User: How can a small helical binder cover a surface that mixes aromatic rings with charged side chains? The target is an Activator of Hsp90 ATPase homologue 1/2-like C-terminal domain-containing protein from Trichococcus.

Target sequence: MYATIKKQNGPTIAEFNRTVPYPIESVWRMLTVNEQLQKWFPQLEIEQLRPEGKIRFDFGNGSYEEMTILKVSEPSSFTFTWDTNIMRFELSGTADGQADLKLSEDIVEVTPHTPRDIAGWHACLENIIAILDGYPVRPGPAENWDELYQYYENEFEILAEE

Starting minibinder: MSEEERLRELYRLFQRRKAAVVEYLREEGEEELAEEVEEEAEEEAAPGTRRSFFRAFRFLIFYFPGEFLKEIMEEAAEQ

The predicted pose of the binder on its target:
Amino acid sequence: MYATIKKQNGPTIAEFNRTVPYPIESVWRMLTVNEQLQKWFPQLEIEQLRPEGKIRFDFGNGSYEEMTILKVSEPSSFTFTWDTNIMRFELSGTADGQADLKLSEDIVEVTPHTPRDIAGWHACLENIIAILDGYPVRPGPAENWDELYQYYENEFEILAEE
Amino acid sequence: MSEEERLRELYRLFQRRKAAVVEYLREEGEEELAEEVEEEAEEEAAPGTRRSFFRAFRFLIFYFPGEFLKEIMEEAAEQ
């Protein structure tokens, strides 16, 4: 399922929604426990899971880029900076023991990079779900990258015309 | 280390990682995709700033499964 993309008087917002047949605690651990997080995003490491805590993006040579955690409300909300943008994971349990997962990005400025970033997060969600389903980590967006990228490039192009 | 030297080091690492991704795709028979990835990665990195390299590294990661990227990065570090 593709993200919905809306432009308002503030930032542009991209929003993914998934319902998964897993408890919210299992999904929460996938997002917030480094060993689980690193299955789908190996370069990230949460240093402190708390407001003002840090997440590091490892370049692989001892240097890193740093993100700041803005909000943590276990097991339901995890918000952090991402370049100039804000990423937001939101979880809620359903009556039948499933989880509703929302991933949002507040996009300060849409650039030619933006469709690549959103396509990347789409692929991350696909990997998260595959891991929860018990499959090994699959090749990332390489199998369907052109489809994802073309879709979001077109969506942002349409949004720019409105 | 000066900011210029840090940026040069990031450029070298980016070039090694890009080359590894492109070579992997060519070995899989994905020549057209390899050319597209190479061009797009260079476009992302073109400004030569720390932010542009962060974006370029993120772009390259989306093309690799985590275990393959880990192996490629380890081989590059041994060089």

Expert: It must shelter the rings from water while giving nearby charges partners. Binder helix 3 lies across target F57, F59, W82 and W145, with helices 1 and 2 at its flanks. Every structure and binding effect here is computed, not measured.

User: Does F62V with P65L compromise recognition of the target?

Expert: Yes, predicted recognition is severely compromised. Binder F62 on helix 3 rests against target G120 and W145, while loop residue P65 only grazes the target. The variant has no reliable placement. Valine may be too short to replace the ring, but the loop substitution could also be responsible.

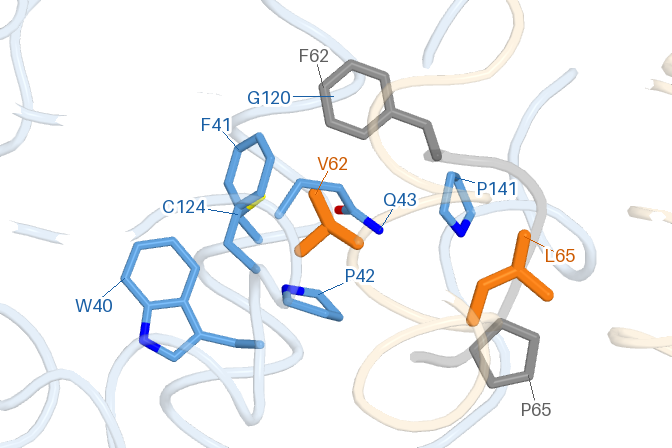
F62V and P65L, laid onto the earlier pose near target F41, G120 and C124, with old side chains gray, new ones orange and target residues blue. Each close-up shows one of several predicted models, with close polar atoms joined by dashes; the text counts only contacts that most of the models share.

User: Were the binder to carry E43T and F59Y, how would it fare?

Expert: Likely far worse than the reference, again with no trustworthy pose. Binder E43 on helix 2 pairs with target R116, and binder F59 on helix 3 touches target R116 and W145. Threonine removes a charge and tyrosine adds a hydroxyl that may fit poorly; either could be the cause.

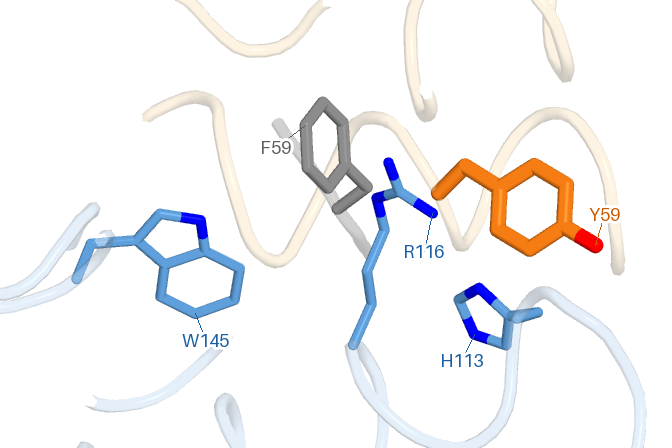
F59Y beside target H113, R116 and W145.

User: Might the E44W variant be expected to bind more poorly?

Expert: No; it should bind far better, and becomes the reference. On helix 2, the glutamate hydrogen-bonds to target H113 and forms a salt bridge with target R116. Tryptophan gives these up and lies against target P112 and H113, whose rings plausibly favor a broad aromatic face. Target H113 also trades its hydrogen bond with binder R58 for a backbone one with binder R55.

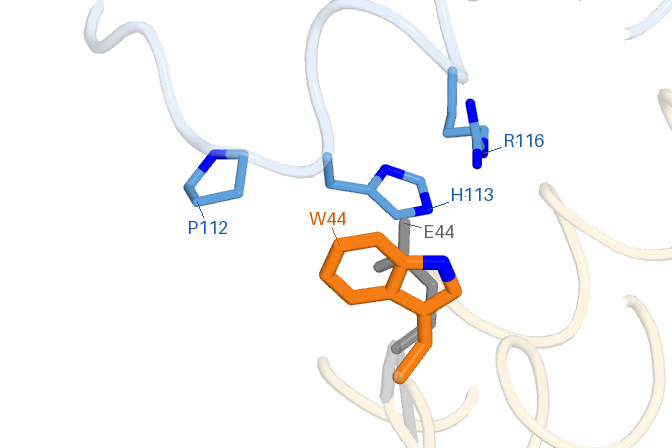
E44W with target P112, H113 and R116.

User: Is the I61F variant a poorer binder than the reference?

Expert: Yes, it is predicted to be poorer. The helix 3 isoleucine touches target Q43 and F57. Phenylalanine keeps Q43 and reaches target F41, P42 and C124, but leaves F57, and binder R50 loses its salt bridge to target E65. The wider reach apparently brings no net benefit.

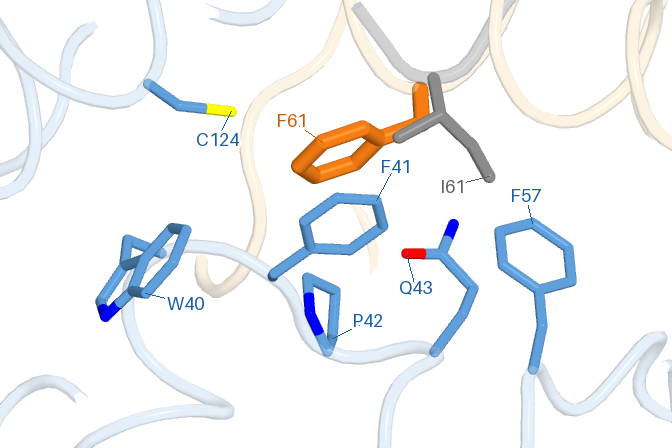
I61F among target F41, P42, Q43, F57 and C124.

User: Does L13E with Y63M compromise recognition?

Expert: No, predicted recognition improves, and both are carried forward. On helix 1, leucine touches target F59, G60 and N61, while glutamate retains only G60. On helix 3, flexible methionine keeps tyrosine's contact with target W145. Binder R58 also settles against target D117. These contacts do not reveal which substitution helps.

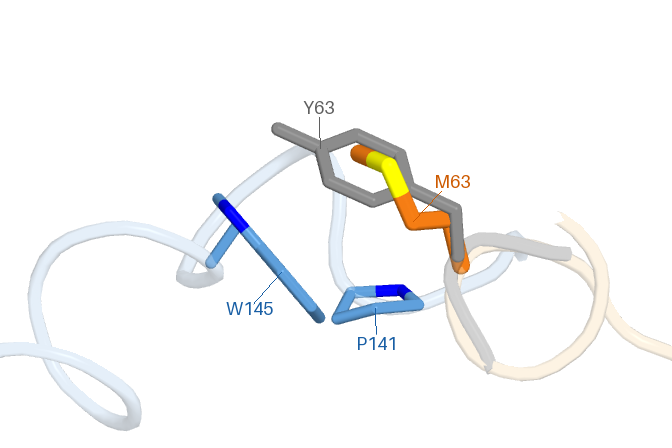
Y63M near target P141 and W145.

User: How would a candidate carrying E30H and I61F fare?

Expert: Likely on par with the reference, which stays. Binder loop position 30 makes no lasting contact as either residue. Binder F61 again exchanges target F57 for F41, P42 and C124, while binder R58 eases away from target D117.

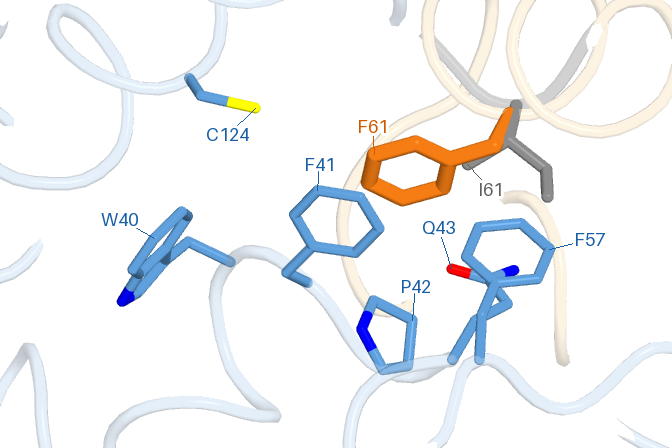
I61F with target F41, P42, Q43, F57 and C124.

User: Might E30H with E32D be expected to weaken binding?

Expert: No; binding should be similar, so neither is kept. Binder H30 now touches target A142, and binder F59 reaches target Y149. Position 32 on helix 2 has no persistent partner with either acid. The added contacts seem to count for little.

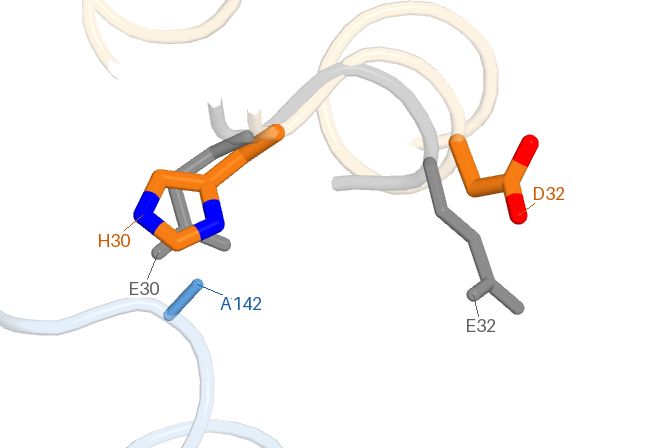
E30H and E32D, shown with target A142.

User: Is the W44E variant a poorer binder than the reference?

Expert: Yes, it is computed to be poorer. Glutamate recovers its hydrogen bond to target H113 and salt bridge to target R116, but gives up target P112. The backbone hydrogen bond between binder R55 and target H113 goes too. The reversal supports the inference that covering this patch matters more than pairing its charge.

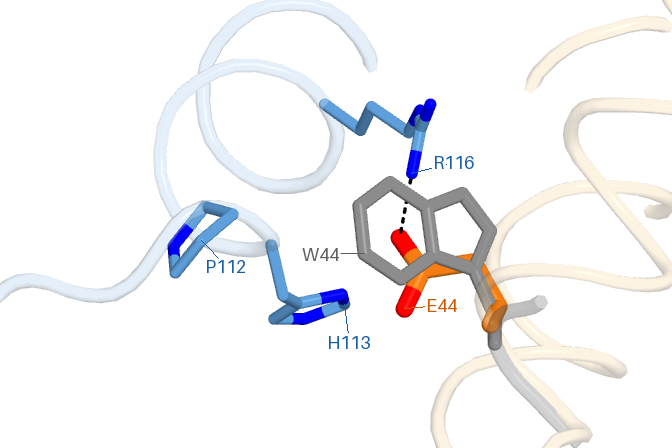
W44E beside target P112, H113 and R116.

User: Does F54L compromise recognition?

Expert: Yes, severely, in the prediction. Binder F54 on helix 3 nestles among target F57, F59, E65, W82 and D83. Leucine keeps only F59 and E65, and binder W44 slips off target P112. Leucine is hydrophobic too, but probably lacks the breadth to span this aromatic cluster.

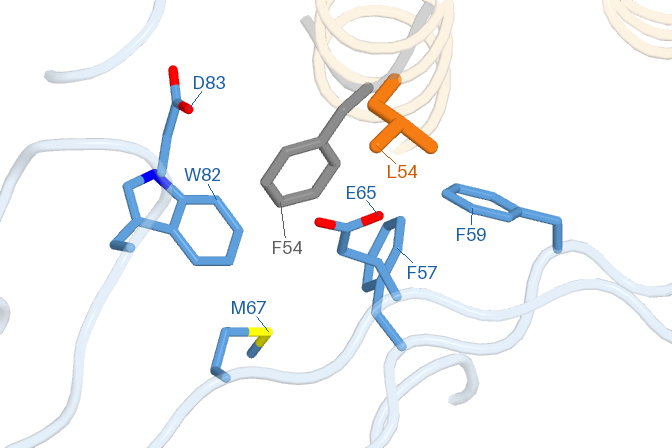
F54L among target F57, F59, E65, W82 and D83.

User: Were the current reference to carry I61F alone, how would it fare?

Expert: Likely on par, so isoleucine stays. The ring makes the same trade of target F57 for F41, P42 and C124, while binder R58 loses its salt bridge to target D83 and its close contact with target D117. Phenylalanine seems to fit here without offering an advantage.

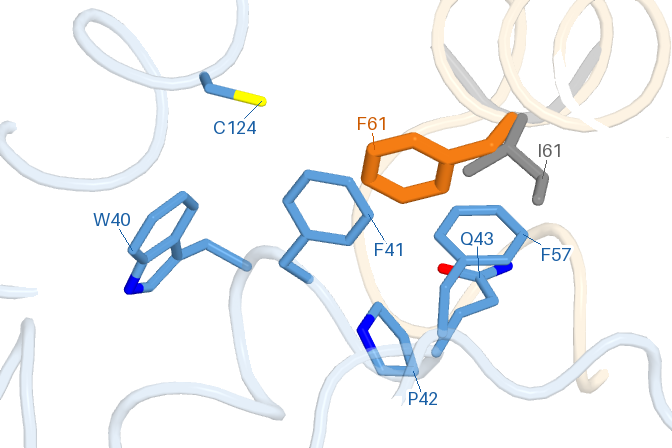
I61F near target F41, P42, Q43, F57 and C124.

User: Might R17Q with F57L be expected to bind more poorly?

Expert: No; it should bind better, and becomes the reference. On helix 1, glutamine preserves arginine's hydrogen bond to the backbone of target F59, which needs no charge. On helix 3, leucine keeps target F59 but releases target F57. Binder R50 gains contact with target F59, and binder R58 shifts toward target D83. Neighbors may settle better, though neither substitution can be credited alone.

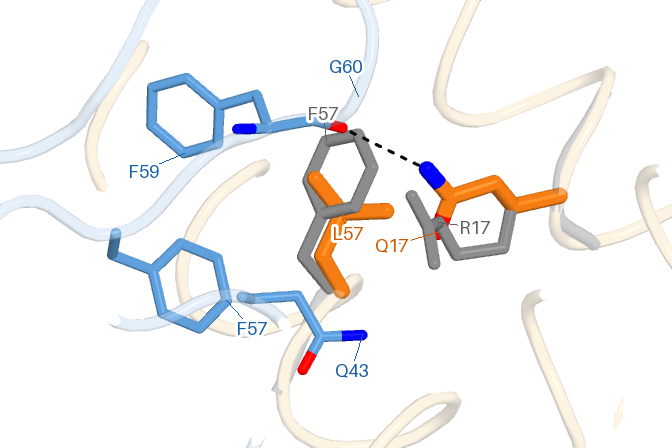
R17Q and F57L with target Q43, F57, F59 and G60.

User: Is the variant with R50N and F54L a poorer binder?

Expert: Yes, far poorer by prediction, with no dependable pose. Binder R50 on helix 3 leans on target F59, hydrogen-bonds to the backbone of target Y64 and pairs with target E65. Short, neutral asparagine is unlikely to do all that. However, F54L is damaging alone, so the share of R50N is unknown.

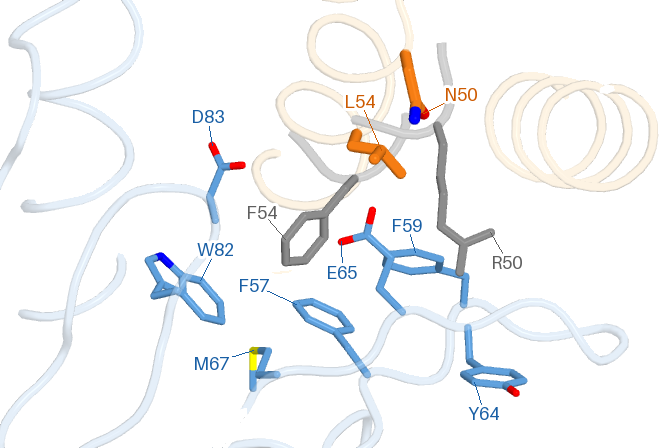
R50N and F54L near target F57, F59, Y64, E65 and W82.

User: Does E67K with F68P compromise recognition?

Expert: Yes, a large loss is predicted. Binder loop residue E67 only brushes target Q38, K39 and P42, while lysine meets target P139. Binder F68 on helix 4 covers target P139 and G140, whereas proline touches target P42. Losing the ring, kinking the helix or reversing a charge near target K39 could each contribute.

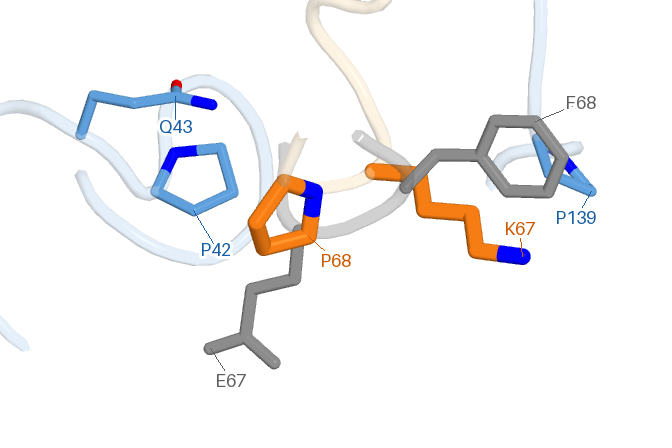
E67K and F68P near target P42, Q43 and P139, with the old binder laid onto the new pose.

User: How would a candidate with R50L and F64L fare?

Expert: Likely far worse than the reference. Leucine at binder position 50 loses arginine's links to target F59, Y64 and E65. In the binder's loop, F64 lies against target G140 and P141, which leucine merely skims. Binder F54 also loses target F57. Both sites loosen, so the cost cannot be assigned to one.

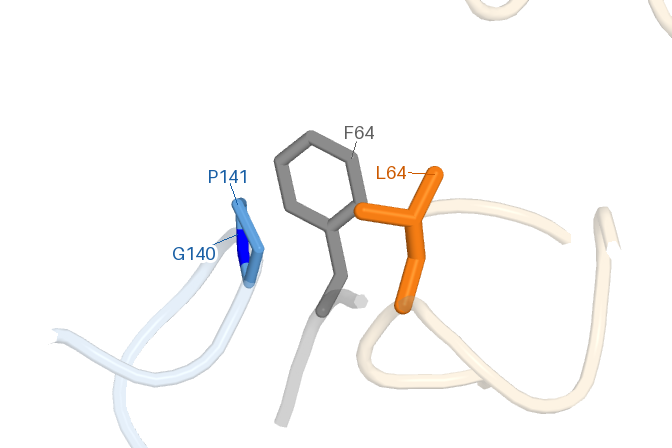
F64L beside target G140 and P141.

User: Might F54L alone be expected to weaken the current reference?

Expert: Yes, far poorer binding is expected. Leucine again keeps target F59 and E65 while losing F57, W82 and D83. Binder R58 and I61 move against target F59, apparently without compensating for the missing ring.

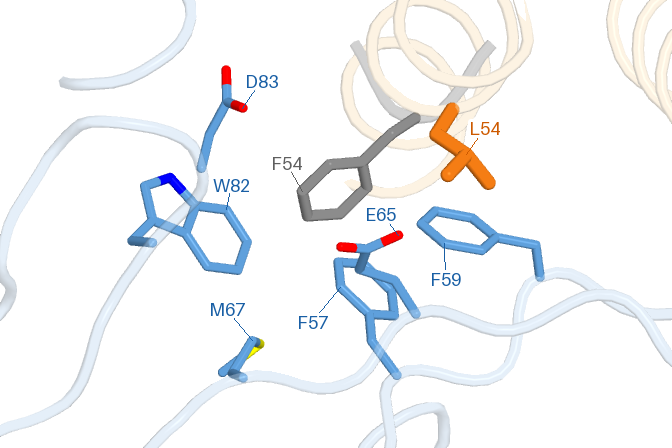
F54L with target F57, F59, E65, W82 and D83.

User: Which design comes out best overall?

Expert: The one carrying L13E, R17Q, E44W, F57L and Y63M. It is predicted to bind far better than the start, with a confidently modelled interface.

Final sequence: MSEEERLRELYREFQRQKAAVVEYLREEGEEELAEEVEEEAEEWAAPGTRRSFFRALRFLIFMFPGEFLKEIMEEAAEQ

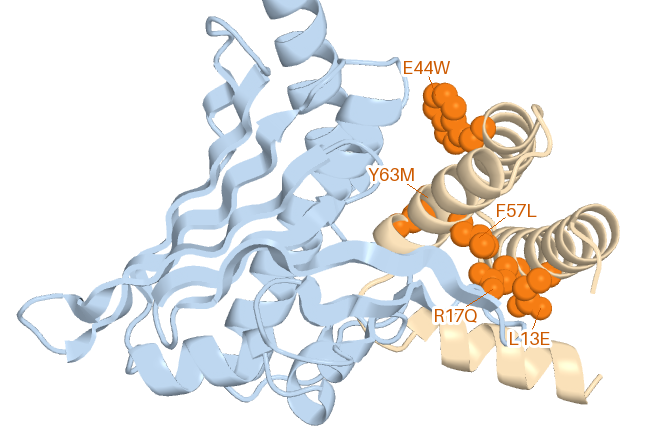
The final complex, with the target pale blue, the binder pale orange and side chains differing from the start as orange spheres.

User: What does this target want from a binder?

Expert: The predictions most clearly favor two aromatic side chains: binder F54 against target F57, F59 and W82, and binder W44 over target P112 and H113. Leucine at 54 and glutamate at 44 are best avoided, and enlarging binder I61 to phenylalanine brings no gain.

The remaining evidence comes from paired substitutions and is less certain. It favors keeping binder F62 against target G120 and W145, binder F59 beside target R116, and binder F64 and F68 along the target's P139 to P141 loop, without shrinking these rings or putting proline at 68. It also favors a long cationic side chain at binder position 50 for target E65, with binder E13, Q17, L57 and M63 retained. In the final model, binder R51 and R58 pair with the target's acidic D83, and R58 also with D117, though neither arginine is tested by substitution.